# Minibinder design against L-xylulose reductase

The target is L-xylulose reductase from Araneoidea.

Target sequence: MIANDMKTRGKGGAIVNVSSVMGFTVAPGYGVYCASKGAVDQLTRSMAVEFGPCNIRVNSVNPTVVRTRMAEKEGLLDKDNEFAQNMIKRTPLKRFADPEDVINPILFLLSDKAAMVTGITLPIDGGLAVNYV

Starting binder: LSSDVVEIELEKIRGKNSMSLRIIGIDEDGEEEEYLVNFPENATEAELEEYEELIEVAAKKLQQ

Modelled complex:
């Protein structure tokens, strides 16, 4: 799909796939969702290996809950939402991400300042995934 | 980005519930560079709305 046009052109480039922290963490009731994001993460690694010789870097960003209009509609921003509040409690930076928190790392990964960065799955999660307690 | 952005194209593939943001830039040598942000296939309707909001933010930042 994605990189075939870039590969055919031979000009190089950069790709970011938007995944989720649930690509490498899980929660009850989210099995299919987690599996789909795990697949995005493995696809990212496969693409990085396949397209590296064409000077095409491929990475993913793996956000936690992002404070969007949809998160608000789903009640994830409500202070009486126990699931969301427990997630914030487990998050070292003690908040969900804002949209710019996701876009800024994407722009970095697309830029030439990330010239040796390919094949990673970058958590944008305030430290949630590294905190086992 | 290191390149001057000259084009931003949003592609939606409705049969697969996927979206891609394609960004074309021109480097200092006048050569085009291509960047792609993929929002994976089979996104839920909730994810599609989230992705559209992220794309709005990205477009604003690229126009700075």

All structures and binding changes here are computational predictions, and none is confirmed by measurement.

## The N-terminus and third strand

The L1M+Y35L change seems to do nothing to predicted binding. At the binder's N-terminus, M1 keeps leucine's contact with target S111 but leaves L110. On the third strand, L35 still rests on target L110, as tyrosine does, and also reaches G13 and A14. Both swaps preserve hydrophobic character, and the starting design stays the template.

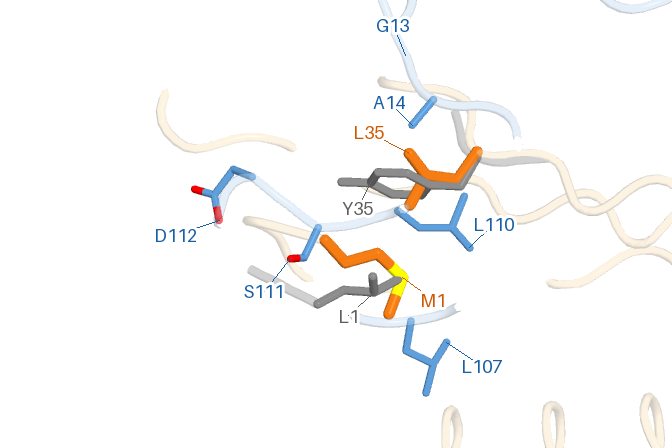
L1M+Y35L near target G13, A14, L110 and S111, with old side chains gray, new ones orange and target residues blue. Throughout, dashed lines are the polar contacts of just the one model drawn; the text counts only contacts that most of the models share.

The expectation is that L36V+Y51W weakens binding, so neither change is kept. Binder L36 pairs its backbone with target A14 and V16 and lays its side chain against I2 and I15. The shorter valine keeps the pairing but loses I15, which may leave the patch underfilled. Helix residue 51 only grazes target V18 and K37, whether tyrosine or tryptophan.

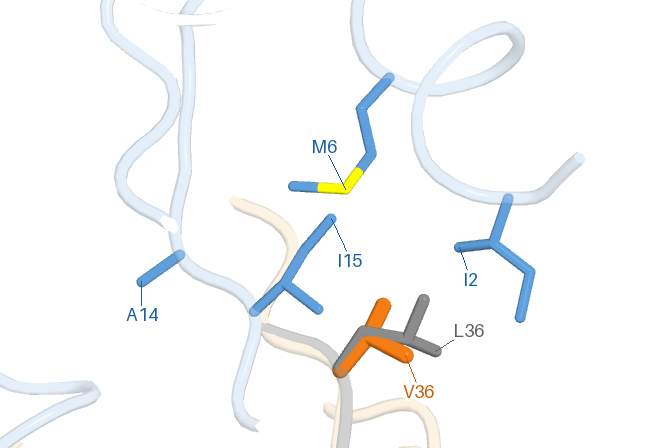
L36V beside target I2, M6, A14 and I15.

## The helix and neighboring strands

With E47K+E53G, the modelled hold on the target loosens greatly, and the template stands. E47, on the binder helix, hydrogen-bonds to target Y33 and forms a salt bridge with K37. Lysine reverses the charge and merely brushes Y33. Binder E53 lies against target T68 and R69, engaging both the backbone and the charge of R69. Glycine loses all of this and may also destabilize the helix.

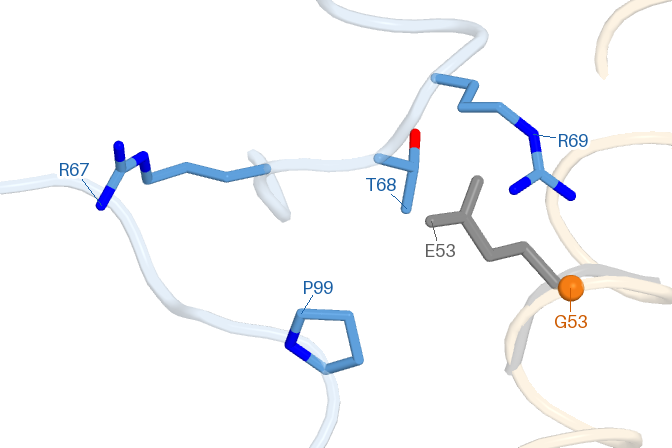
E53G beside target R67, T68, R69 and P99.

Predicted affinity after Y35N+A58I is improved, and this candidate becomes the template. Binder N35 trades tyrosine's contact with target L110 for a hydrogen bond to the A14 backbone, a natural role for a short amide at a strand edge. On the helix, I58 meets target I103 as alanine does, with more hydrophobic surface to offer. Binder L1 also gains a backbone hydrogen bond to target L110, while binder E34 loses one to A14. Either change could account for the gain.

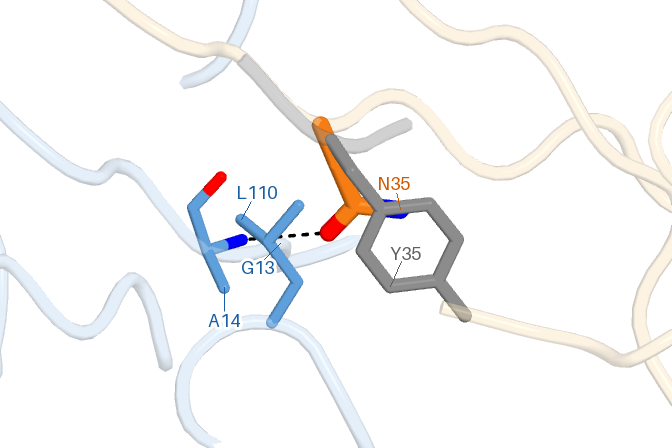
Y35N beside target G13, A14 and L110.

The V5T+E50D change seems to make no difference to modelled binding and is not kept. Binder loop residue 5 has no lasting target contact in either form. On the helix, E50 rests on target V66 in the template, whereas the shorter D50 lies against T68 and hydrogen-bonds to it. Binder E49 meanwhile loses its salt bridge to target K73, possibly offsetting the new bond.

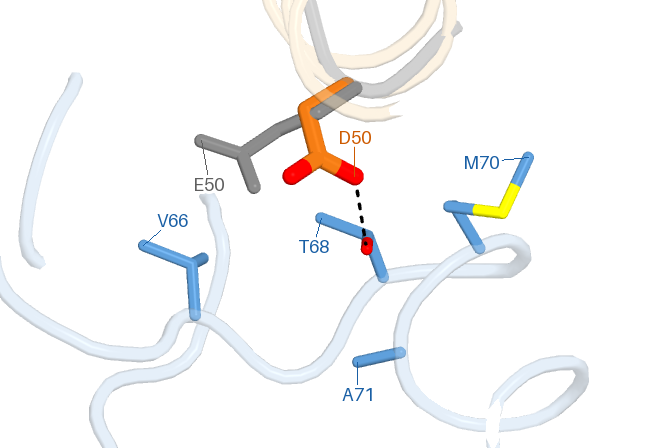
E50D among target V66, T68, M70 and A71.

The prediction is that L1Y+L54M weakens binding, and the template stays. Binder Y1 still touches target L110 but lacks the backbone hydrogen bond that L1 makes. On the helix, L54 sits against target P99 and I103, while methionine shifts to V102 and I103. Branched leucine may fit this hydrophobic spot better, though the terminal change could also be responsible.

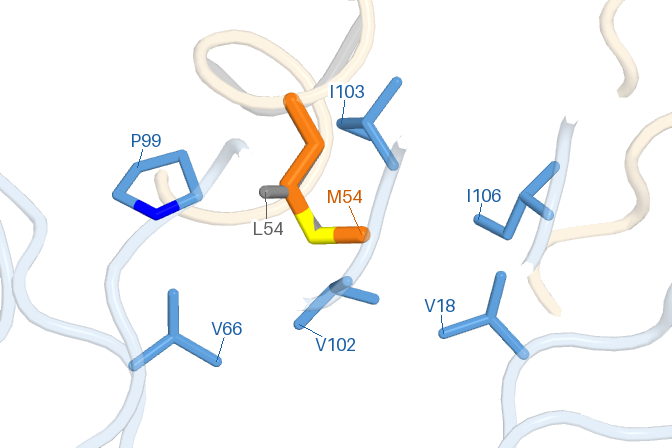
L54M among target P99, V102, I103 and I106.

With E49P+K61E, the predicted hold loosens sharply, and both changes are dropped. In the template, binder E49 touches target M70 and pairs with K73, while binder K61 hydrogen-bonds to N104 and lies along L107. The candidate has no reliable binding pose, so its contacts cannot be read. Proline probably disrupts the helix, and E61 would bring a negative charge near target E100.

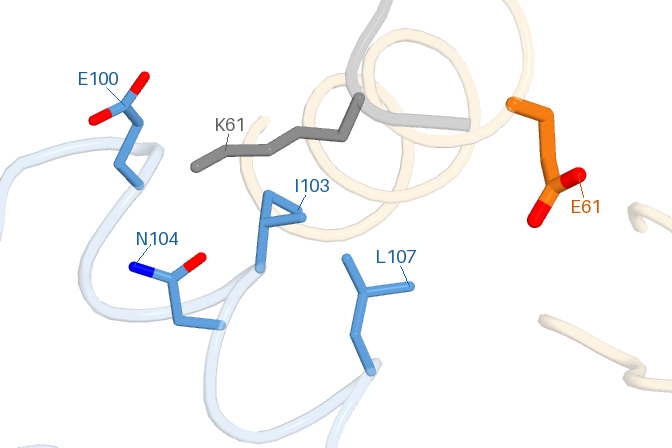
K61E, laid onto the template's pose, near target E100, I103, N104 and L107.

Computed affinity after E53D+I58T is much reduced, so the template is unchanged. Binder D53 keeps the hydrogen bond and salt bridge to target R69 but no longer packs against it, and binder E56 loses its own bridge to R69. Binder T58 still meets target I103, but brings a hydroxyl to a hydrophobic surface. Both new residues also favor helices less, which may add to the cost.

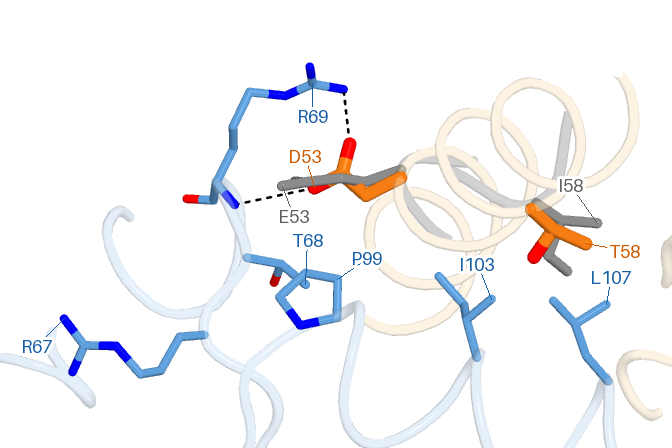
E53D+I58T with target T68, R69, P99, I103 and L107.

The V37S+L54Q change seems to hurt predicted binding badly and is discarded. V37, on the binder's third strand, lightly touches target V16, V18, I106 and L110, and binder L54 covers P99 and I103. No dependable pose emerges for the candidate. Two polar side chains facing this hydrophobic surface would plausibly be costly to bury.

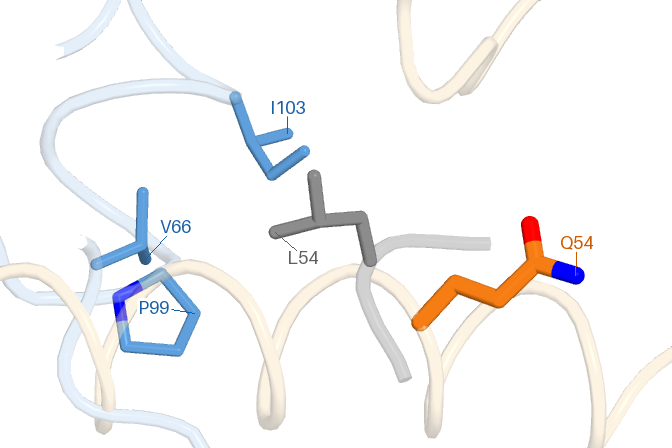
L54Q, laid onto the template's pose, near target V66, P99 and I103.

The expectation is that E9K+E50D strengthens binding, and this candidate becomes the template. Binder D50 again exchanges target V66 for a hydrogen bond with T68. Residue 9, on the binder's first strand, makes no stable target contact with either charge. Elsewhere, binder S3 gains a hydrogen bond to target D112, and binder V57 regains contact with E100. Since E50D gives no predicted gain alongside V5T, the T68 bond alone does not explain the result. K9 may act indirectly, through overall charge or the binder's fold.

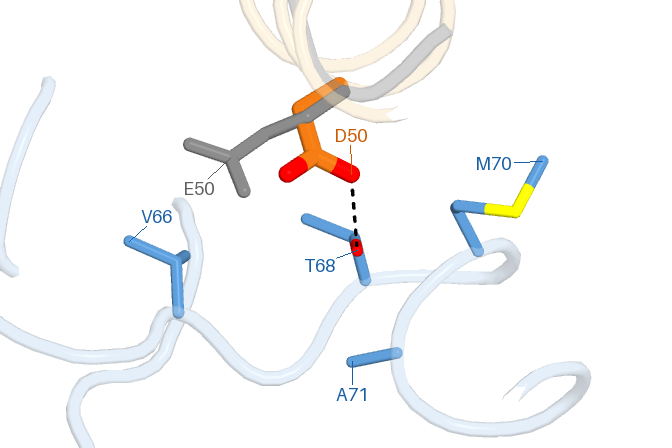
E50D beside target V66, T68, M70 and A71.

## The sheet and the rim of the interface

With I13P+M19P, the modelled hold loosens, and the template stays. I13, on the binder's first strand, packs against target I2, a contact that proline loses. Residue 19, on the second strand, has no persistent target contact before or after. Proline lacks the backbone NH used in strand pairing, so these changes may distort the binder's own sheet.

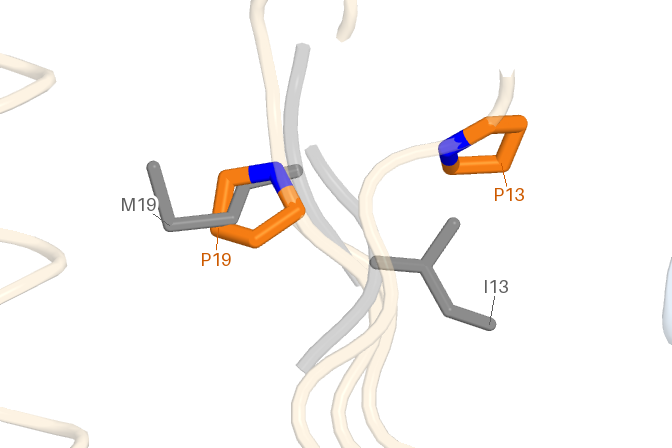
I13P+M19P with the old binder laid onto the new pose, and no target residue close enough to draw.

Predicted affinity after E32D+E49R is essentially unchanged, and neither change is adopted. On the binder's third strand, D32 forms a salt bridge with target K11, which E32 hardly reaches. On the helix, R49 keeps the contact with target M70 but places a positive charge near K73. The two effects may cancel, or both may be minor.

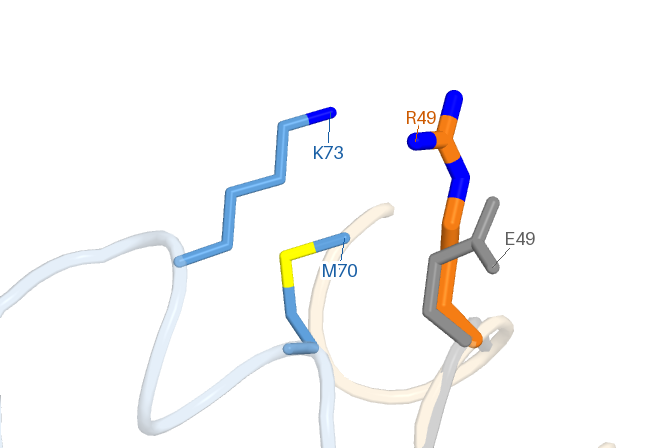
E49R beside target M70 and K73.

## The hydrophobic face and its edges

The V37K+L54I change seems to hurt computed binding severely and is not kept. Binder K37 presses against target V16, V18 and I106, which valine only skims, but this likely buries a charge among hydrocarbons. Binder I54 keeps target I103 and loses P99, and binder K61 loses its hydrogen bond to N104. Closer contact appears to be of little use when the chemistry is mismatched.

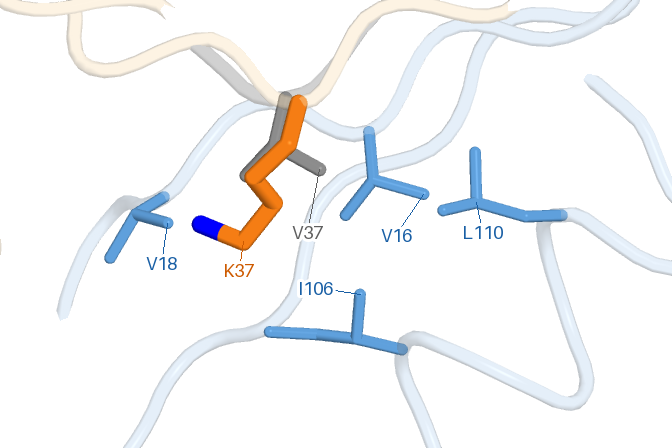
V37K among target V16, V18, I106 and L110.

The prediction is that L1M+L36I leaves binding about the same, so the template remains. Binder M1 preserves the backbone hydrogen bond to target L110. Binder I36 keeps the strand pairing and the contact with target I2, and exchanges I15 for M6. Unlike valine, isoleucine matches leucine's size, which may be why it is tolerated.

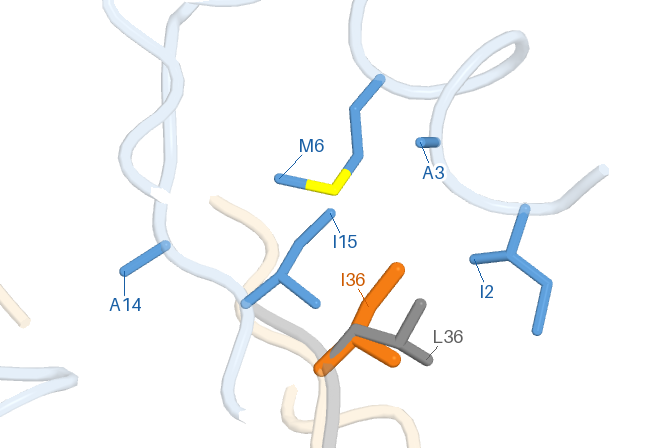
L36I beside target I2, M6, A14 and I15.

With A46W+L62W, the predicted hold loosens markedly, and both changes are left behind. Near the start of the binder helix, A46 touches only target M70, while tryptophan also reaches A71, E74 and L76. At the far end, W62 rests on target L107 as leucine does. The contacts do not explain so large a loss, though two bulky rings may strain the way the helix sits.

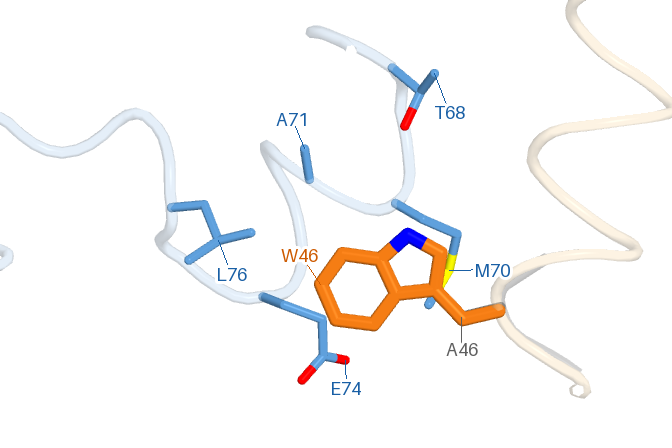
A46W among target M70, A71, E74 and L76.

Modelled affinity after N35E+L62V is reduced, and the template is retained. Binder E35 touches target L110 but loses the hydrogen bond to the A14 backbone, possibly because a carboxylate cannot donate one as an amide can. The shorter V62 scarcely reaches target L107. Binder L1 and S3 also lose their hydrogen bonds to target L110 and D112.

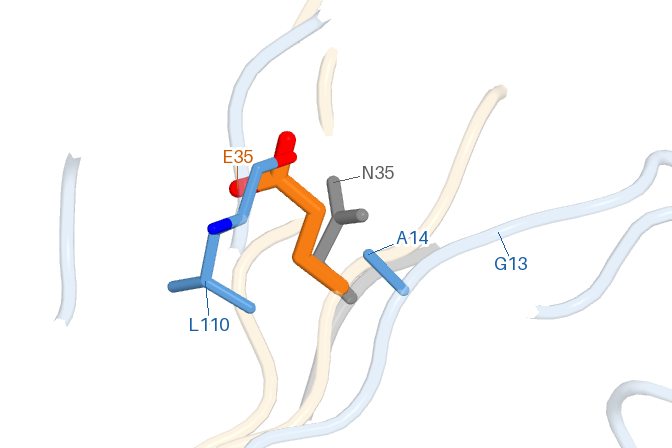
N35E beside target G13, A14 and L110.

## The whole interface

The best design carries E9K+Y35N+E50D+A58I. It is predicted to bind far better than the starting design, with a confidently modelled interface.

Final binder: LSSDVVEIKLEKIRGKNSMSLRIIGIDEDGEEEENLVNFPENATEAELEDYEELIEVIAKKLQQ

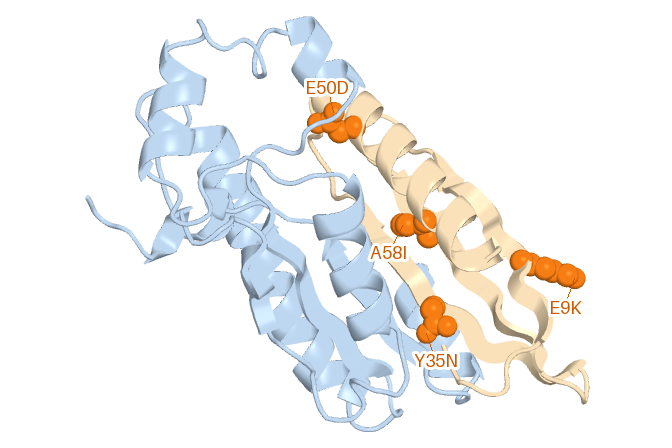
The final complex, with the target pale blue, the binder pale orange and side chains that differ from the start as orange spheres.

The predictions favor a binder strand that pairs with target A14, V16 and V18 through the backbones of binder residues 36 and 38. Along it, they favor an amide at 35, a leucine-sized hydrophobe at 36 and a small nonpolar residue at 37.

On the binder helix, they favor L54, V57, I58 and L62 against the hydrophobic surface of target P99, I103 and L107, with K61 reaching N104. Acidic residues suit the other part of this face: binder E47 for target Y33 and K37, D50 for T68, and E53 and E56 for R69.

Because changes come in pairs, individual effects remain inferences. With that caveat, the predictions argue against polar or charged residues at binder 37, 54 and 58, shortening 36, 53 or 62, and reversing the charge at 47 or 61. They also disfavor prolines within the strands or helix, and tryptophans at both ends of the helix.